Nanobody substitutions against zebrafish LRRC39

The target is leucine-rich repeat-containing protein 39 (lrrc39) from Danio rerio.

Target sequence: MTGVTVCCGTVNSIKALWETRIKKTKDDLKKEKEQKDRRAVGRLTGAWEDRIILAKLKEKIVTEEGRVILRIEKEEWKTLPPALVQLSQIQEWQLHRIGLQRIPRFISSFQSLIVLDLSRNSVTEIPKEIGKLTRLRELLLSYNRVSYVPEELGCCENLEKLELAMNRDLDELPTQLSNLKKLSHLDLSMNQFTTIPDCVVNLPSLEWLDMGSNILETLPDNIHRMEKLHTLWLPRNELEYLPDNISRMKSLDTLVLSKNKLRDIPPLMEGMSNLRFVNFRDNPLTYDVTLPDLNEDVEEEENDREMFGREFMNFYIQEARKRGSQNFTSVLNVMLEGVSETA

Starting nanobody: EVQVVESGGGLVQPGGSLRLSCAASGFTFSSGHYAMAWYRQAPGNQHERVAIITAKGNTFHRDSVKGRFTISRDNAKNTGYLQMNSLKSEDTAVYYCATSYWQATGWRPELDYWGQGTQVTVSS

Predicted starting complex, target first:
């Protein structure tokens, strides 16, 4: 295909020669006329620019399974033009890797929005106007630069999924987030949370929570209030112990605690009948235990059994209980024997 | 290489005050996404996190020290602090400064870099 750069270079050289010769003789009256024409064209050019931009945006609209989607990828759009408001019937924004720096305040005009996917951009701020989007079900802002979540997000009463992974400096959430009665999926991984916020514990419908790669030291004692939570990802934190009430999380199916600072496993976790996948890998557990071999056919599963399985957890708990009892009994026997012999 | 060095410990009477310092080198707090924390360890006990200041500058304190201790950071001096007021005998411990770091291949908030510690003794 012909190279645009080559064509532009050649045309510009010819134009330069022509322009030099033409401009020399008609300056005064043409300058005045050109200034008047430029002012008029400037007004019309503004209207034409809006129509050109709108036409480009209309080319980015697709319809899939009855949904009207604005999809932009691999194209730089640091800001979105106000002309976009003329397409307020759009139901999904899928704007990935476009360098977007701001969610425009005119987002409130998009009352049909169900999905706002702005993953992998440079967004620094969620505007309070987000709270006008009462039909919004998914807000995806992972891999951005958001450091603050406005309380108005709590007005998005139909929100089911919120992703804010890898916003690096995010460390707190507004208390109003607990107003999200339908929120079932929350990703807060790769941020700077130091605890699970109370508003997250108070989400009544939350089923899936990822807070991996944060700076959690402890979990809240009331964590068992998360009655519908079945998946909890907490790898790569600074957890030193688990609250006893974790054993009361009856819906919990998957619990990942790898790469923390845990010394022990709470014994009551043995009774968590729904817990199917639990991972304690890379923690400084007090006791060094090894699961017995079952047979050659499951050798690859030995690491999984040790690190991912309920079997490892239960075996560790039983060994810790046994070693604790043996130590106490042995000390008591030595004390009783010592008294008898010296007496 | 990333290093932190604590100073400012010592012997103090109950009710007294101390200010611990954490001098950082090999990185600058102003360059990004570093959290800094103070930990303490009394004889026979595990490390416990006393306070943490996030990259954004928000601070979080353990309940047992709230209102008495204040973590802060001076980015111009590349130094963190722990102001310890109304000291009690149970505050006696070795105090450690710990910081996170950012790697070129990805950000990790883990508090991997620790100083050697400074002793604080509160004796009646």

The site spans a run of target loops, taking in Arg168, acidic Asp169, Asp171 and Glu172, uncharged Gln192, Thr194 and Ile215, and charged Glu217, Arg236, Glu238 and Glu240. Numbering is sequential along each chain and follows no antibody scheme. All structures and outcomes here come from computation, not experiment.

The first step, L111Y in CDR3, likely leaves the binder looser than the starting design. Leu111 rests against target Ile215 and hydrogen-bonds through its backbone to target Glu238, whereas tyrosine holds no lasting contact. The larger ring may not fit the space leucine occupies. The start remains the incumbent, the best design so far.

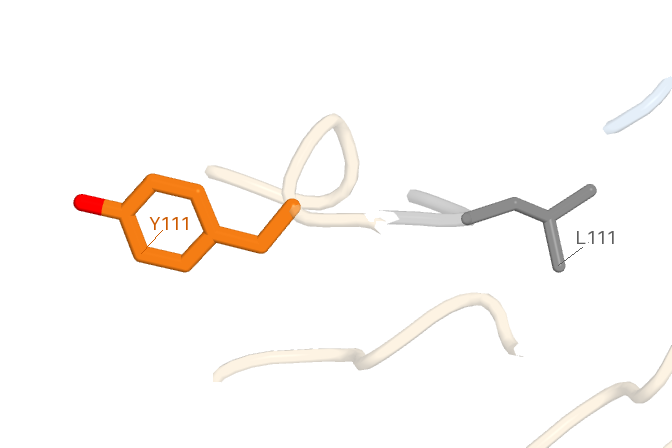
L111Y with the old binder laid onto the new pose, the old side chain gray and the new orange; target residues, blue in close-ups, are too distant to draw here. Each close-up shows one of several predicted models, with close polar atoms joined by dashes; the discussion ignores those that don't recur across predictions.

Variant K56I in CDR2 shows a large predicted loss in affinity. The binder's Lys56 forms salt bridges with target Asp171 and Glu172 and a hydrogen bond to the backbone of target Ser147. Isoleucine's side chain can do none of this, and the variant cannot be placed reliably, suggesting that the lysine is an anchor.

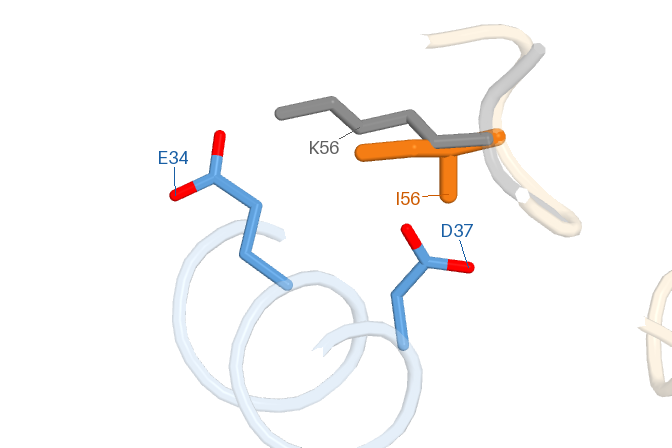
K56I with target Glu34 and Asp37, the old binder laid onto the new pose.

If the binder takes on S100Q in CDR3, its engagement will likely be preserved. Ser100 has no stable partner, while glutamine hydrogen-bonds to target Gln192. Binder Arg49 and Ile52 give up contacts with target Glu217 and Thr194, respectively, which may offset the gain. The incumbent stands.

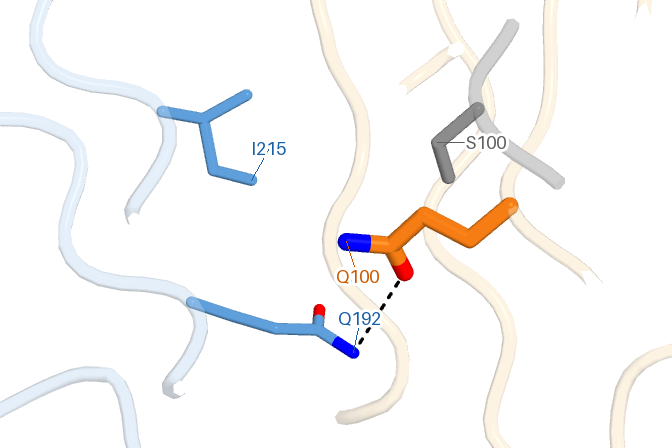
S100Q with target Gln192 and Ile215.

With S100K, the predicted interaction is reinforced. Lysine forms a salt bridge with target Glu238, and the binder's framework residues Tyr39 and Arg49 engage the same glutamate. A positive charge appears to suit this acidic patch better than neutral serine or glutamine. S100K is carried forward.

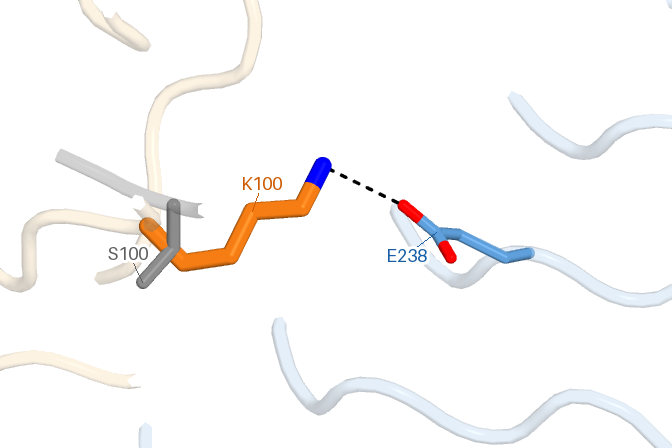
S100K with target Glu238.

H33A in CDR1 is predicted to be looser than the incumbent, though with some doubt. Alanine keeps histidine's packing against target Arg168 and its backbone bond to target Gln192, but loses the hydrogen bond to target Asp169. Binder Trp102 also sheds contacts with that arginine and glutamine. Either loss could contribute, and His33 stays.

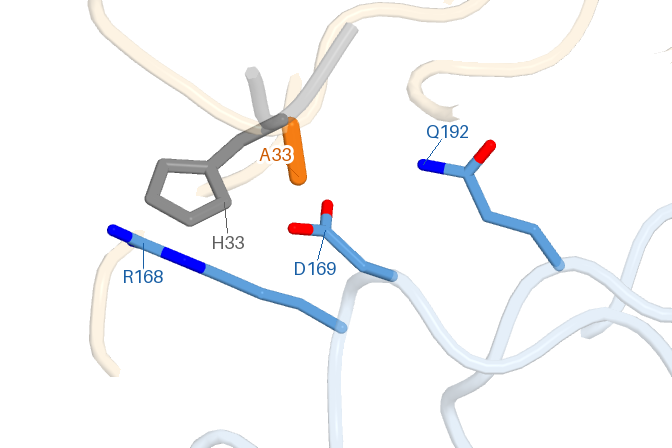
H33A with target Arg168, Asp169 and Gln192.

Variant A35D, also in CDR1, gives a computed loss in affinity. Ala35 only grazes target Gln192 and Ile215. With aspartate, the binder adopts a different pose and forms a salt bridge with the target's own Lys56, outside the original site. The original arrangement may have little room for a larger, charged group.

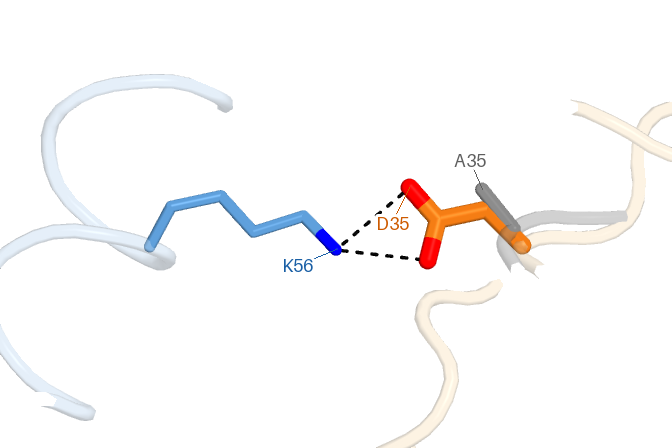
A35D with target Lys56, the old binder laid onto the new pose.

If the binder takes on H33T, its engagement is expected to stay about the same. Threonine still lies against target Arg168 but makes neither of histidine's hydrogen bonds, while contacts elsewhere shift in both directions. The bond to target Asp169 therefore seems insufficient to explain the alanine result. The incumbent is unchanged.

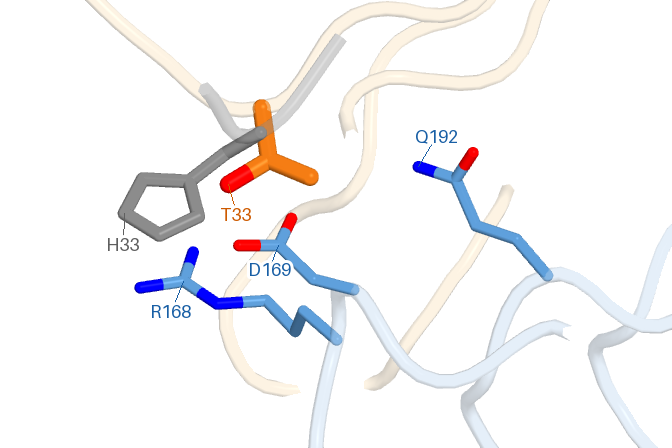
H33T with target Arg168, Asp169 and Gln192.

Due to H33S, the modelled interaction is strengthened. Serine retains the contact with target Arg168 and the hydrogen bond to target Asp169, dropping the backbone bond to target Gln192. A compact hydroxyl may serve the aspartate with less crowding than a ring, although no new contact explains the gain. H33S joins the incumbent.

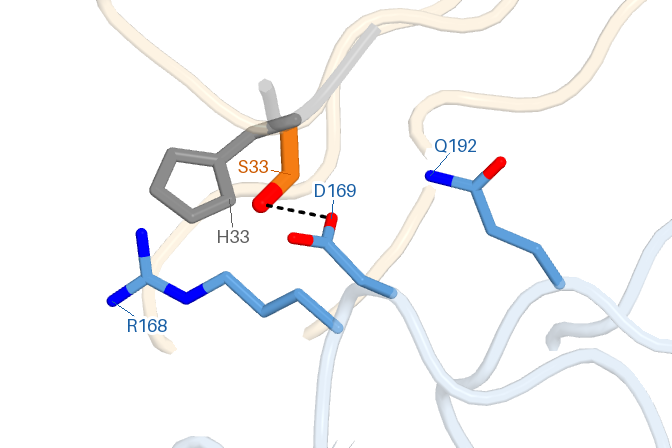
H33S with target Arg168, Asp169 and Gln192.

A55T in CDR2 likely makes the binder looser than the incumbent. Ala55 offers only a backbone hydrogen bond to target Gln192. Threonine adds bonds to target Asp169 and Gln192 and presses against the latter, but binder Ser33 loses its hold on target Arg168 and Asp169. The branched side chain may gain its contacts at Ser33's expense.

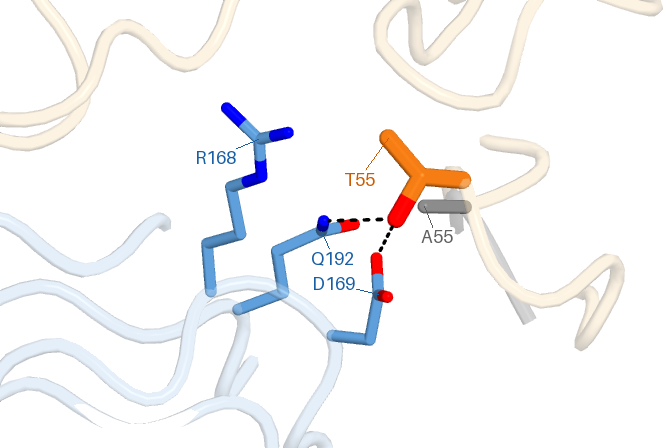
A55T with target Arg168, Asp169 and Gln192.

Variant A55S brings a predicted gain in affinity. Serine adds the same hydrogen bonds as threonine, and binder Ser33 keeps its contacts. The comparison suggests that the hydroxyl helps and threonine's extra methyl group gets in the way. A55S is kept.

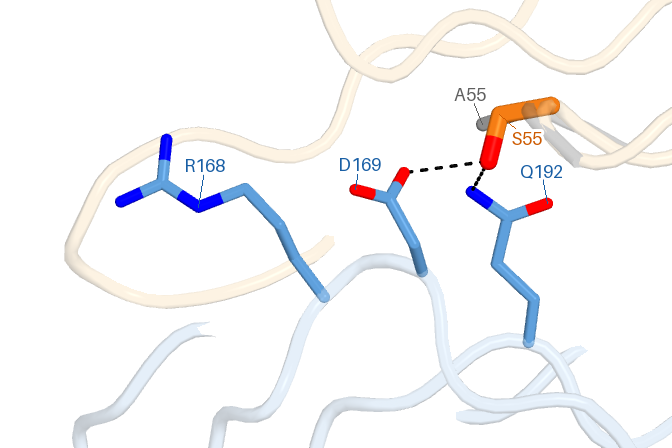
A55S with target Arg168, Asp169 and Gln192.

With A104Q in CDR3, engagement will likely be preserved. Like alanine, glutamine only brushes target Tyr143, Met166 and Arg168, so its extra length finds no firm partner. The substitution is not adopted.

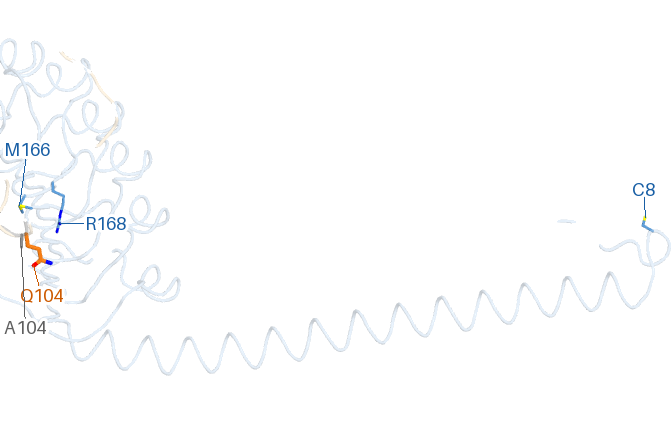
A104Q with target Cys8, Met166 and Arg168.

Due to A35H, the predicted interaction is severely undermined. Ala35 sits just within reach of target Gln192, and histidine there leaves no dependable pose. Together with the aspartate result, this suggests that the position needs to stay small despite making so little contact.

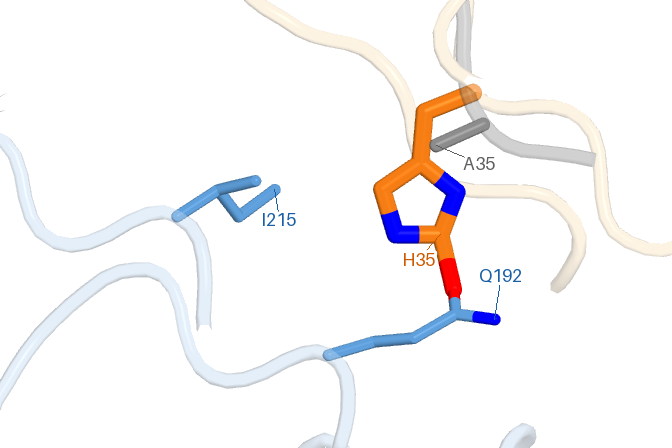
A35H with target Gln192 and Ile215.

A104D likely makes the binder slightly tighter than the incumbent. Aspartate remains at the fringe of target Tyr143, Met166 and Arg168, so the contacts do not explain the difference. Longer-range attraction to the arginine is one possibility. A104D is carried forward.

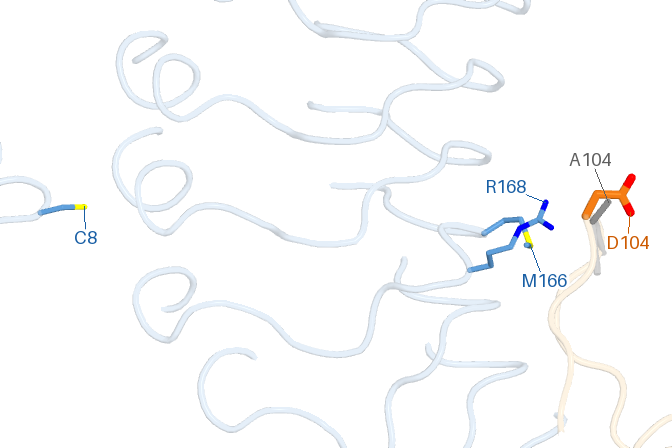
A104D with target Cys8, Met166 and Arg168.

Variant F60N in CDR2 shows a slight computed gain in affinity. Asparagine sits against target Thr194 as phenylalanine does, and binder Ile52 now reaches that threonine too. Binder Arg49 trades its salt bridge with target Glu217 for a backbone hydrogen bond to target Glu240. The smaller, polar residue may let the surfaces settle closer. F60N is kept.

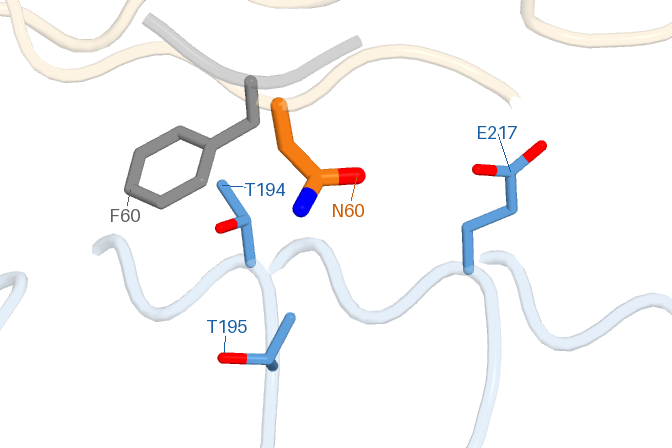
F60N with target Thr194, Thr195 and Glu217.

If the binder takes on E110Q in CDR3, its engagement will likely be impaired. The incumbent's Glu110 forms a salt bridge with target Arg236, whereas glutamine merely skims target Ser213, Asn214 and Ile215. Binder Ser33 also loses contact with target Arg168 and Asp169. Since glutamate and glutamine are similar in size, the missing charge is the probable cause.

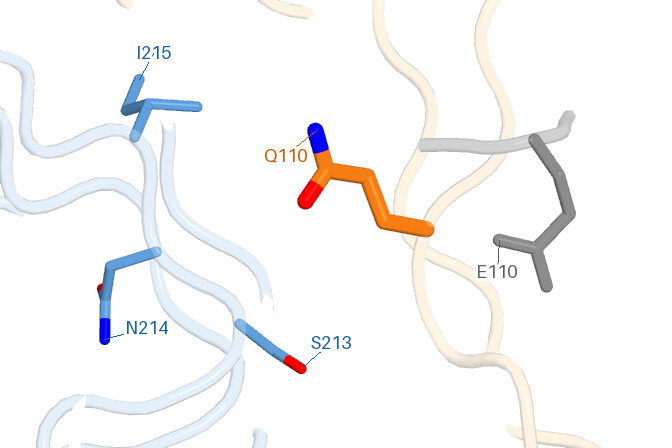
E110Q with target Ser213, Asn214 and Ile215, the old binder laid onto the new pose.

With W102H in CDR3, the predicted strength of the interaction is essentially undisturbed. Trp102 lies across target Arg168, Asn191, Gln192 and Ile215 and bonds to the backbone of Asn191. Histidine covers target Met166, Arg168, Met190 and Asn191 and bonds to the backbone of Met190. Binder Trp107 picks up contacts with target Asn191 and Gln192, perhaps compensating for the smaller ring. Trp102 stays.

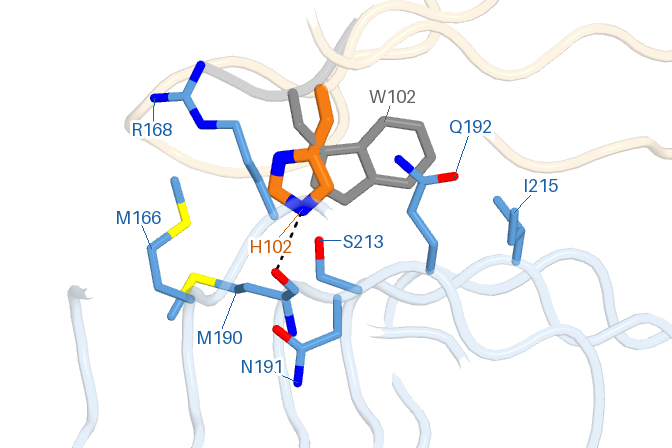
W102H with target Met166, Arg168, Met190, Asn191, Gln192, Ser213 and Ile215.

The best design overall is H33S/A55S/F60N/S100K/A104D, which has a confidently modelled interface and is predicted to bind far better than the start.

Final sequence: EVQVVESGGGLVQPGGSLRLSCAASGFTFSSGSYAMAWYRQAPGNQHERVAIITSKGNTNHRDSVKGRFTISRDNAKNTGYLQMNSLKSEDTAVYYCATKYWQDTGWRPELDYWGQGTQVTVSS

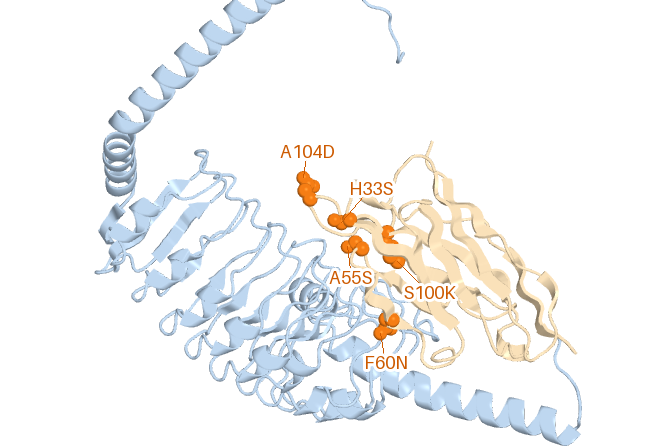
The final complex, with the target pale blue, the binder pale orange and side chains that differ from the start as orange spheres.

The predictions favor a binder that complements the target's charges: Lys56 against target Asp171 and Glu172, Lys100 against target Glu238, and Glu110 against target Arg236. Between the charged patches, they favor serines at binder positions 33 and 55, both bonding to target Asp169, and accept either tryptophan or histidine at 102. Binder Asn60 and Asp104 add small benefits. Tyr39, Arg49, Ile52, Thr54, Asn58, Arg62 and Trp107 of the binder also line the modelled interface, but no substitution tests them.

The predictions disfavor removing the charge at binder position 56 or 110, enlarging Ala35, and placing threonine at 55, tyrosine at 111 or, less certainly, alanine at 33.